The target is the Activator of Hsp90 ATPase homologue 1/2-like C-terminal domain-containing protein.

Target sequence: MAIPTGTIKQKIKFNCTPKQIYEAFMDSKKHSKFTDTESVLDPKVGGKFVCGDGYMKGKTIELIPNKKIVQTWIADQDNWPKKHFSEISLNFKEINDGTELEFTHVGVPEVCVKDIEKGWHDYYWDPLKEYFDKINKKKKSTKR

Starting minibinder: NPALNARYEAEAEEREEIYRRHGGDARSGPRMSPRERFIARHSIRRALRHLREEGGAAYLIRRLERLYRALFGPQ

This is the structural model for those sequences.
């Protein structure tokens, strides 16, 4: 029986090139660096990943270099049913002063949607902004 | 930097409370869920990096280092 699910859609701008953010996701060392966790990916279609010290895992379904990543995605948490796959899609578009990520996460168990949506910001987008600002020599947004 | 220290003192307190809630026995280790472990590792490591890079208080760095070892390291 199908469980109730929801869709998360987010648009995020980064101070980086499409290649930089594509590689940050697909390169194990870069992924581990910006998340501050252990993350390992086989960077090909059909490749598996285990990220966030084992909290997140799945398989890459589609890759268009520097443009698109589609993966199955499971969180290891109590309110996520065993063997329930969701799907994430990352589309990168070069813009005037960086890259815009169009992120879609479908099939998220409805009870998880709010926490997962906030978690993408807290543990991915905010750390990624910080990572790229540092690499591309932008100052952090703080007061002296 | 008082604002920086205040932020990460609050985060340290929050992480320590989670440690206590899960039976923080250093010999047996806390019983965190995979999600809780992910969040704790990310948060503590990021806090340490920020404190070290931005001149955070030494006592707070040591406090977070001790907490990290209690959660993830050898005794």
């Amino acid at each position: 029986m199908a469980i109730p699910t929801g869709t998360i859609k987010q648009k995020i701008k980064f101070n980086c090139t499409p290649k930089q953010i594509y590689e940050a996701f697909m390169d194990s060392k870069k992924h581990s660096k910006f998340t501050d966790t252990e993350s390992v990916l086989d960077p090909k279609v059909g490749g598996k990943f285990v990220c966030g010290d084992g909290y997140m895992k799945g398989k890459t379904i589609e890759l268009i270099p520097n443009k698109k990543i589609v993966q199955t995605w499971i969180a290891d948490q109590d309110n996520w049913p065993k063997k329930h796959f969701s799907e994430i899609s990352l589309n990168f578009k070069e813009i005037n002063d960086g890259t815009e990520l169009e992120f879609t996460h479908v099939g998220v168990p409805e009870v998880c949607v709010k926490d997962i949506e906030k978690g993408w910001h807290d543990y991915y987008w905010d750390p990624l902004k910080e990572y790229f600002d540092k690499i591309n020599k932008k100052k952090k947004s703080t007061k002296r | 930097n008082p604002a920086l220290n205040a932020r990460y003192e609050a985060e340290a307190e929050e992480r320590e409370e989670i440690y206590r809630r899960h039976g923080g026995d250093a010999r047996s280790g806390p019983r965190m869920s995979p999600r809780e472990r992910f969040i704790a590792r990310h948060s503590i490591r990021r806090a340490l990096r920020h404190l070290r890079e931005e001149g955070g208080a030494a006592y707070l760095i040591r406090r977070l280092e001790r907490l990290y070892r209690a959660l993830f390291g050898p005794q």

All structures and effects described here are computed, and none has been confirmed by experiment.

The first mutant is Pro34→Leu + Arg35→Lys + Ile39→Leu, and its predicted affinity falls below that of the parent, here the starting design. All three positions lie on the binder's third helix. Pro34 rests against target Asp76, and the leucine also reaches Gly54 and Tyr55. Lys35 keeps the arginine's packing against target Tyr55 and Gln77 and adds a salt bridge to Asp115, while Leu39 meets target Tyr123 as the isoleucine does. These contacts look favorable and do not explain the drop.

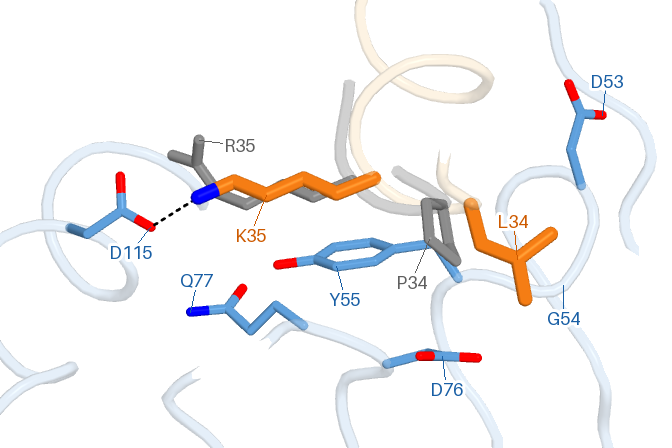
Arg35→Lys and Pro34→Leu near target Tyr55, Asp76, Gln77 and Asp115, with old side chains gray, new ones orange and target residues blue. Only one of the repeated predictions is pictured each time, with dashes for its possible hydrogen bonds; the description keeps to bonds found in a majority of the models.

For Phe38→Ile + Arg45→Lys + Arg46→Ile, the predicted verdict is a badly impaired binder, with no reliable placement on the target. In the parent, Phe38 sits among target Thr37, Gly52, Tyr55, Met56 and Tyr123, a site that a smaller, branched side chain probably fills poorly. Arg45 hydrogen-bonds to the backbone of target Asp36, and Arg46 pairs with target Glu130. Lysine keeps the charge at 45, but isoleucine removes it at 46.

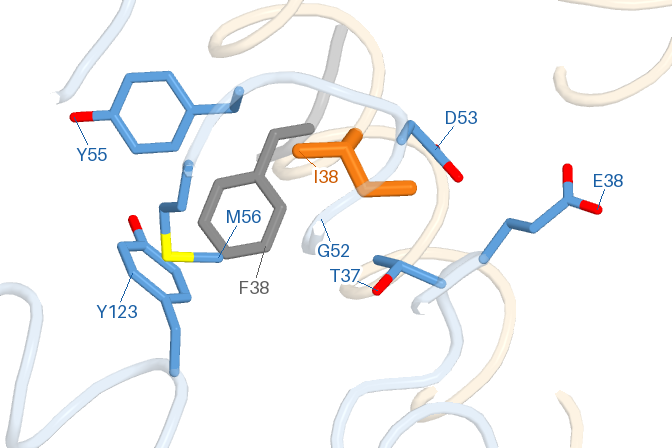
Phe38→Ile overlaid on the parent's pose, among target Thr37, Gly52, Tyr55, Met56 and Tyr123.

With Phe38→Leu + Arg46→Gln + Glu53→Asp, modelled binding is greatly weakened relative to the parent. Leu38 retains only target Tyr55 and Tyr123 from the ring's partners. Neutral Gln46 loses the salt bridge to target Glu130, and the shorter acid at binder position 53 loses the one to target Lys134. The binder also shifts, so that its Ile39 leaves Tyr123 and its His42 gives up a hydrogen bond to the backbone of target Thr35.

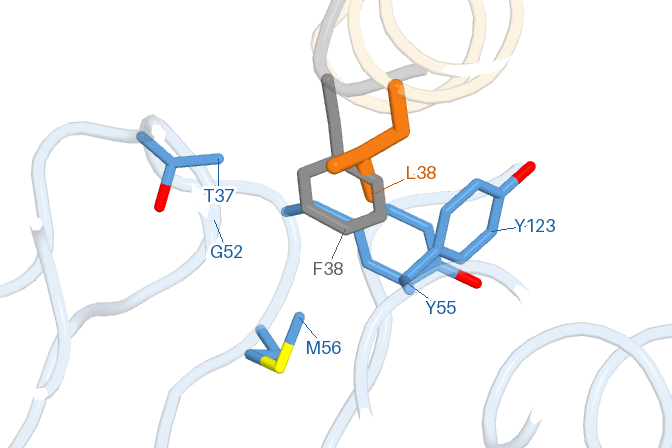
Phe38→Leu with target Thr37, Gly52, Tyr55, Met56 and Tyr123.

Arg35→Met + Phe38→Ile + His50→Pro sends predicted affinity sharply down, and the binding mode becomes uncertain. Besides losing the aromatic ring, this mutant removes a positive charge beside target Tyr55 and Gln77, and the histidine that hydrogen-bonds to target Glu130. Proline, lacking a backbone NH, may also distort the third helix.

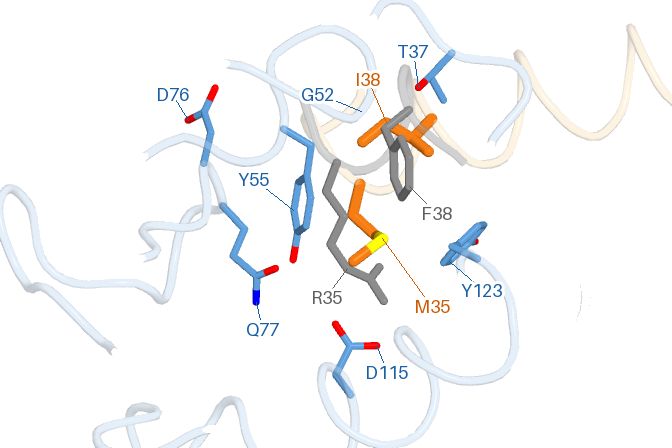
Phe38→Ile and Arg35→Met near target Tyr55, Gln77, Asp115 and Tyr123.

The Pro34→Leu + Arg35→Lys + Ile44→Leu mutant is predicted to be about equivalent to the parent, which stays in place. Leu34 adds target Tyr55 to the Asp76 contact, and Lys35 again bridges to target Asp115. Position 44, also on the third helix, makes no lasting target contact with either side chain. Comparison with the first mutant hints that leucine suits position 39 less well than isoleucine, although the two mutants also differ at 44.

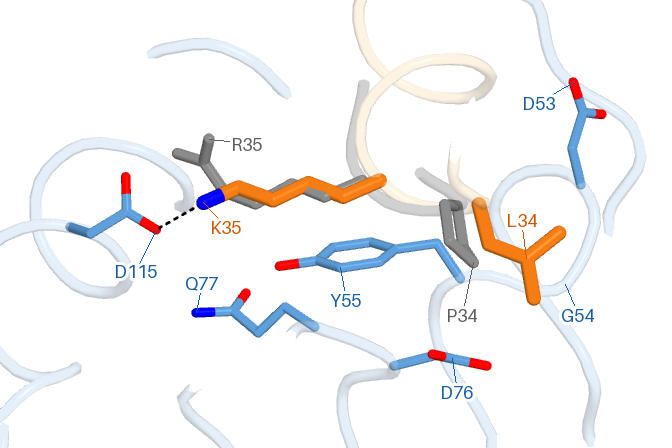
Arg35→Lys and Pro34→Leu beside target Tyr55, Asp76, Gln77 and Asp115.

Under Ile39→Ser + Arg46→Gln + Arg49→Glu, computed binding is far weaker than the parent's, and no dependable complex emerges. Serine offers little nonpolar surface to target Tyr123. The parent's Arg46 pairs with target Glu130, and its Arg49 with both Asp36 and Glu130, so neutralizing one and reversing the other probably leaves these acids facing an unfavorable surface.

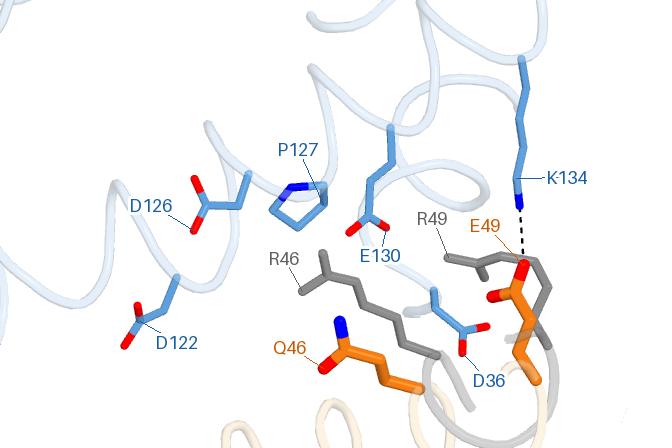
Arg46→Gln and Arg49→Glu near target Asp36, Glu130 and Lys134.

Predicted affinity goes down for Ile39→Val + Arg45→Asn + Arg49→Glu. Valine still touches target Tyr123, and Asn45 preserves the hydrogen bond to the backbone of target Asp36. Glu49 turns the arginine's unfavorable approach to target Lys134 into a salt bridge, but it forfeits the pairings with Asp36 and Glu130 and puts a negative charge beside Asp36. That looks like a poor trade, though the other substitutions may contribute.

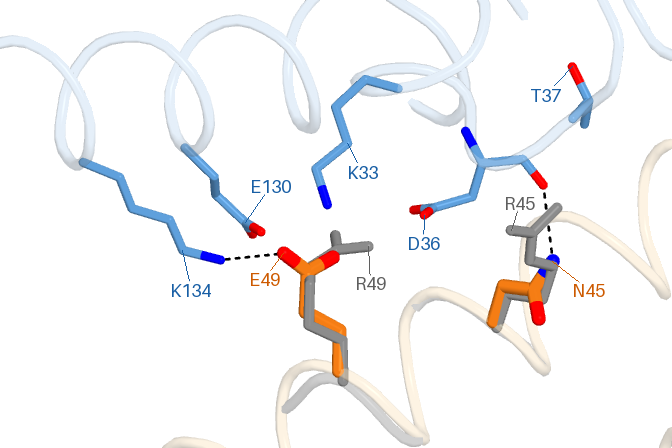
Arg49→Glu and Arg45→Asn with target Asp36, Glu130 and Lys134.

The prediction for Pro34→Ile + Phe38→Trp + Arg45→Glu is a severely impaired binder whose position cannot be trusted. Tryptophan stays aromatic but may be too large for the Phe38 site, and Glu45 would bring an acid up against target Asp36. Either could outweigh whatever isoleucine offers near target Asp76.

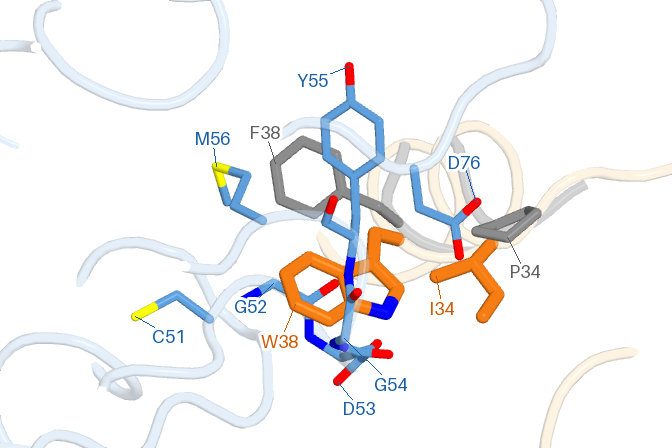
Phe38→Trp and Pro34→Ile superposed on the parent's pose, near target Gly52, Tyr55, Met56 and Asp76.

With Arg15→Met + Pro34→Leu + Arg35→Lys, modelled binding improves, and this mutant becomes the parent. Leu34 lies against target Tyr55 and Asp76, and Lys35 adds the Asp115 salt bridge to its packing on Tyr55 and Gln77. Further along the binder, His42 gains packing with target Thr35 and Arg46 with Pro127, while Arg49 lets go of Glu130. Position 15, on the first helix, has no steady target contact before or after. Since the same pair at 34 and 35 gives no gain in its earlier combinations, Met15 may help indirectly, perhaps through the binder's own fold.

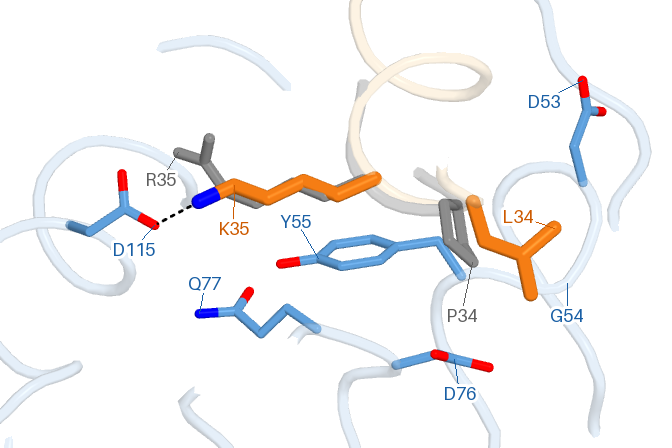
Arg35→Lys and Pro34→Leu alongside target Tyr55, Asp76, Gln77 and Asp115.

Leu34→Met + Arg45→Glu + Arg46→Glu lowers predicted affinity steeply and leaves the docking unresolved. Methionine is a fairly mild replacement beside target Tyr55 and Asp76. The charge reversals are likelier causes, since they would set glutamates against target Asp36 and Glu130, where the parent has a hydrogen bond and a salt bridge.

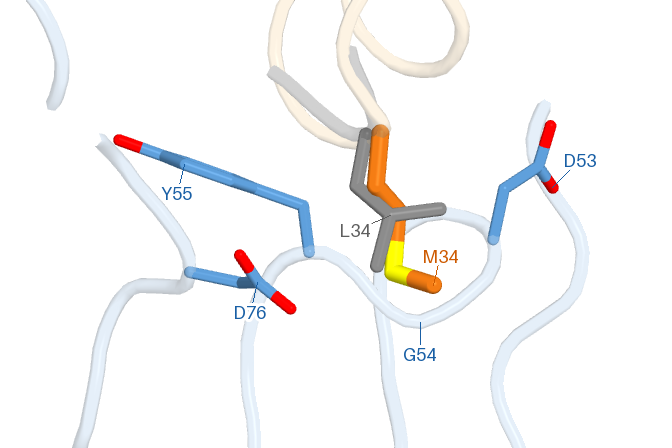
Leu34→Met laid over the parent's pose, beside target Tyr55 and Asp76.

Lys35→Tyr + Arg41→Glu + His42→Lys is computed to be a much poorer binder, without a well-defined binding mode. Tyrosine cannot form the salt bridge to target Asp115, and Glu41 would face target Asp53, the arginine's partner, with a like charge. His42 hydrogen-bonds to the backbone of target Thr35 while nestling against Tyr123 and Pro127, a fit that a flexible lysine is unlikely to reproduce.

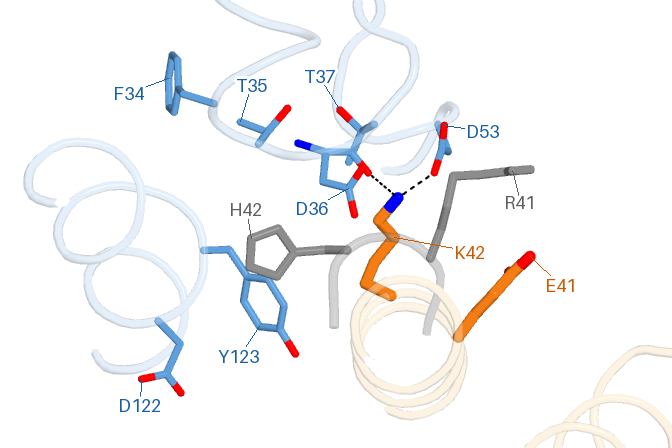
His42→Lys and Arg41→Glu near target Thr35, Thr37, Asp53 and Tyr123.

For Phe38→Ser + Ile39→Phe + His42→Phe, predicted binding is drastically weakened, and the binder finds no convincing seat. The parent's three residues all touch target Tyr123. Serine would leave the Phe38 site largely empty, and the new rings nearby apparently do not compensate. Phe42 also lacks the ring nitrogens needed for the hydrogen bond to target Thr35.

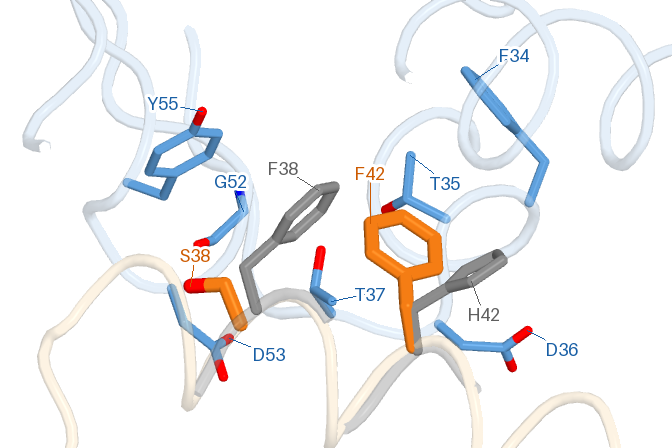
His42→Phe and Phe38→Ser placed on the parent's pose, near target Thr35, Thr37, Gly52 and Tyr55.

Expected affinity drops a long way with Leu34→Phe + Phe38→Asn + Ile39→Leu, and the complex is poorly determined. Asparagine would put a small polar amide against target Tyr55, Met56 and Tyr123. A phenylalanine one turn earlier, by target Tyr55 and Asp76, does not rescue it, which suggests that the ring's location matters.

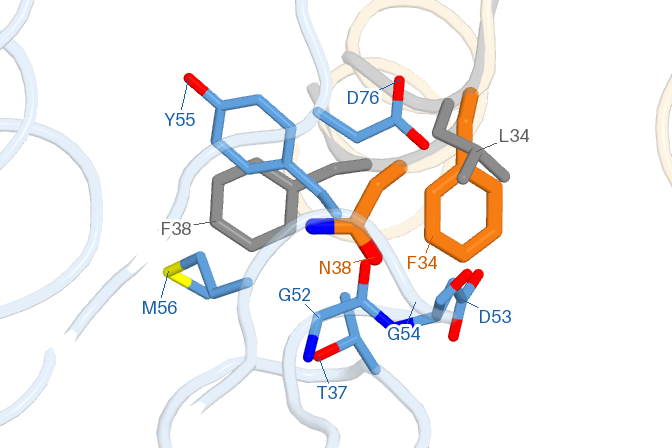
Phe38→Asn and Leu34→Phe overlaid on the parent's pose, near target Tyr55, Met56 and Asp76.

The computed verdict on Phe38→Ala + Arg46→Tyr + Arg49→Asn is a heavily impaired binder with no settled orientation. Alanine trims the central ring to a methyl group, and the neutral replacements cannot make the arginines' salt bridges to target Glu130 and Asp36. Packing and charge pairing go together, so their shares cannot be separated.

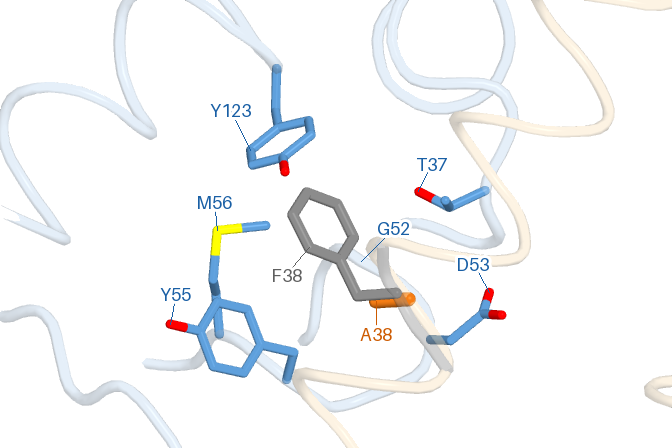
Phe38→Ala superposed on the parent's pose, among target Thr37, Gly52, Tyr55, Met56 and Tyr123.

With Tyr8→Asp + Pro30→Asp + Met32→Phe, modelled binding is far below the parent's, and the placement is unreliable. These residues lie on the binder's first helix, second helix and a loop, respectively, and none steadily touches the target in the parent. Contacts therefore offer no explanation, though the substitutions may disturb the fold that supports the third helix.

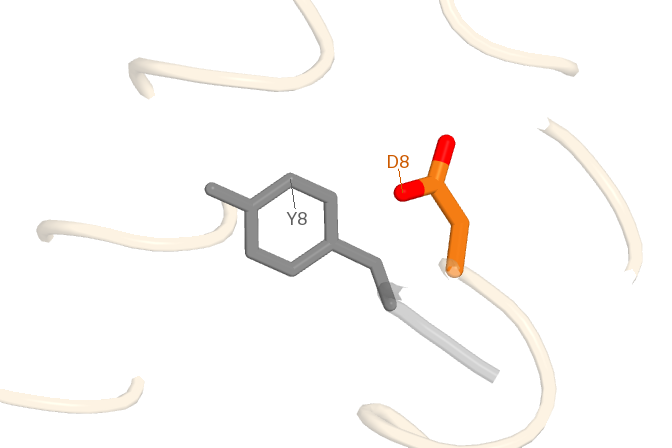
Tyr8→Asp laid over the parent's pose, with no target residue close enough to draw.

Leu34→Pro + Arg45→Gln + Glu53→Lys takes predicted affinity far down. The restored proline still touches target Tyr55 and Asp76, and Gln45 keeps the backbone hydrogen bond to target Asp36, though without a positive charge. The clearest loss is at binder position 53, where lysine cannot pair with target Lys134 and makes no stable contact. This end of the helix seems to favor an acid.

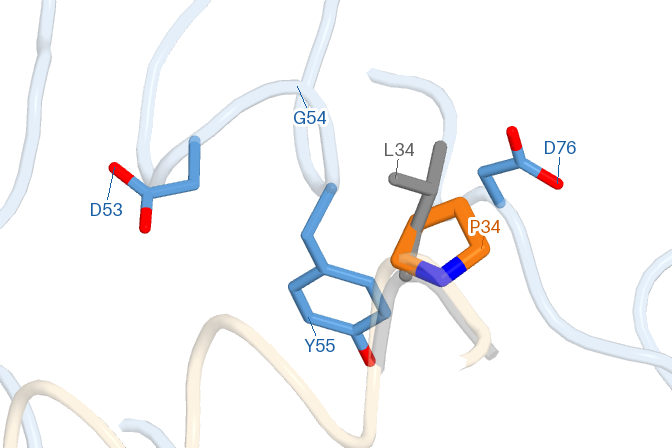
Leu34→Pro beside target Gly54, Tyr55 and Asp76.

Leu34→Ser + His42→Gln + Arg49→Lys is predicted to be a much worse binder, and its docking is doubtful. Serine gives up nonpolar bulk beside target Tyr55. Glutamine can hydrogen-bond but lacks the ring that sits against target Tyr123 and Pro127, and lysine keeps the charge facing target Asp36 with a different reach. Preserving polarity and charge at 42 and 49 is not enough in this combination.

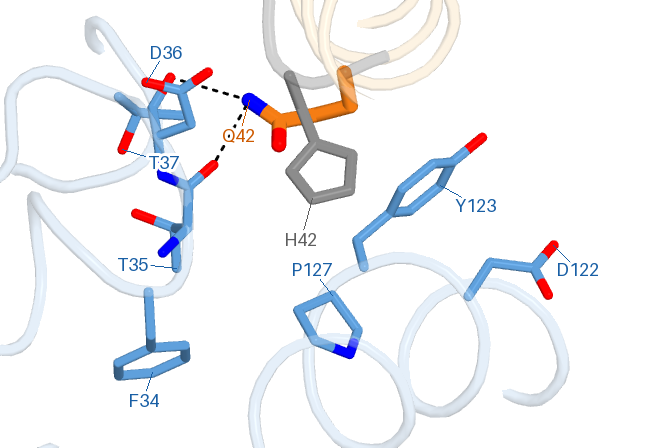
His42→Gln near target Thr35, Tyr123 and Pro127.

For Arg41→Ile + Arg45→Tyr + Arg46→Trp, computed binding is greatly weakened, with no credible arrangement on the target. The parent's arginines engage target Asp53, Asp36 and Glu130, respectively. Bulky neutral side chains would cover these acids without balancing their charge, which is probably costly.

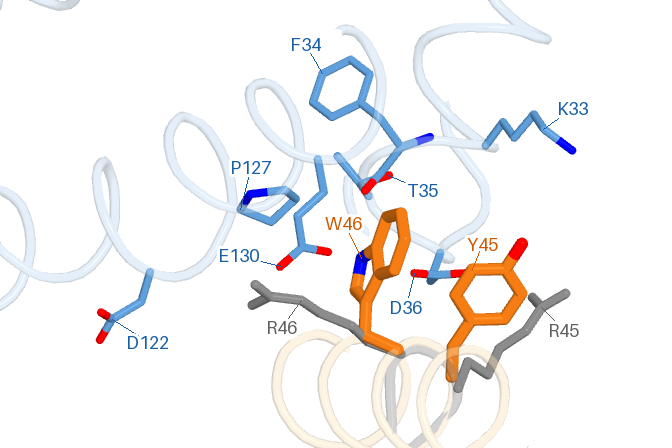
Arg46→Trp and Arg45→Tyr placed on the parent's pose, near target Asp36, Pro127 and Glu130.

Asn1→Ser + His22→Asn + Pro30→Glu raises predicted affinity, and the substitutions are kept. They sit at the binder's N-terminus and on its first and second helices, and make no steady target contact before or after. The only interface change is that binder Arg46 stops packing against target Pro127, so the gain is unexplained and presumably indirect.

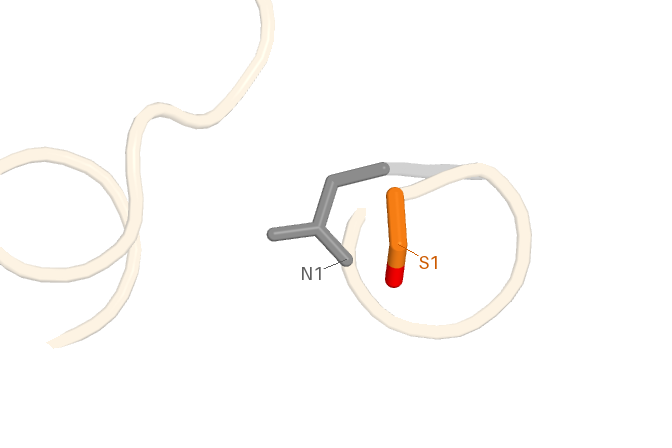
Asn1→Ser, with no target residue near enough to be shown.

This last mutant is the best overall, with a confidently modelled interface and far better predicted binding than the starting design. It carries Asn1→Ser + Arg15→Met + His22→Asn + Pro30→Glu + Pro34→Leu + Arg35→Lys.

Final minibinder: SPALNARYEAEAEEMEEIYRRNGGDARSGERMSLKERFIARHSIRRALRHLREEGGAAYLIRRLERLYRALFGPQ

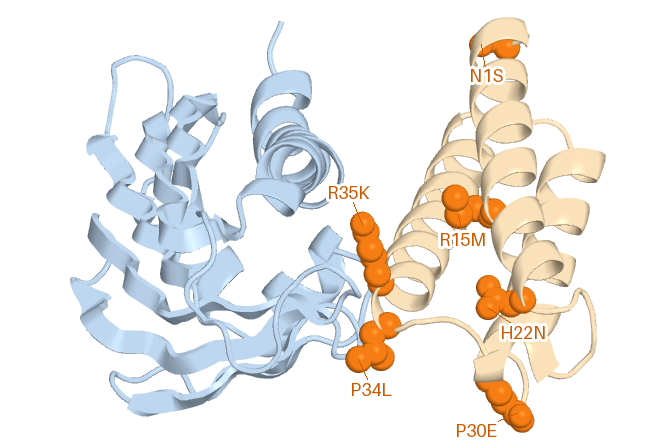
The whole final complex, with the target pale blue, the binder pale orange and the side chains that differ from the start as orange spheres.

The predictions favor a binder that presents one helix with a nonpolar center and well-placed charges, although substitutions always come in groups and individual preferences are inferred. The center is Phe38, against target Thr37, Gly52, Tyr55, Met56 and Tyr123, and every mutant that replaces it fares far worse. Around it, the best design uses Leu34 on target Tyr55 and Asp76, Ile39 on Tyr123, and His42 to combine ring packing with a hydrogen bond to the Thr35 backbone.

The target's acids call for basic or hydrogen-bonding partners: binder Lys35 for Asp115, Arg37 and Arg41 for Asp53, Arg45 and Arg49 for Asp36, and Arg46 and His50 for Glu130. Target Lys134 calls for the opposite charge, supplied by binder Glu53. The predictions argue against resizing Phe38, replacing His42, putting acids or bulky neutral groups in place of the interface arginines, and shortening or reversing Glu53. Positions away from the interface also need care, since changes there can move predicted binding in either direction.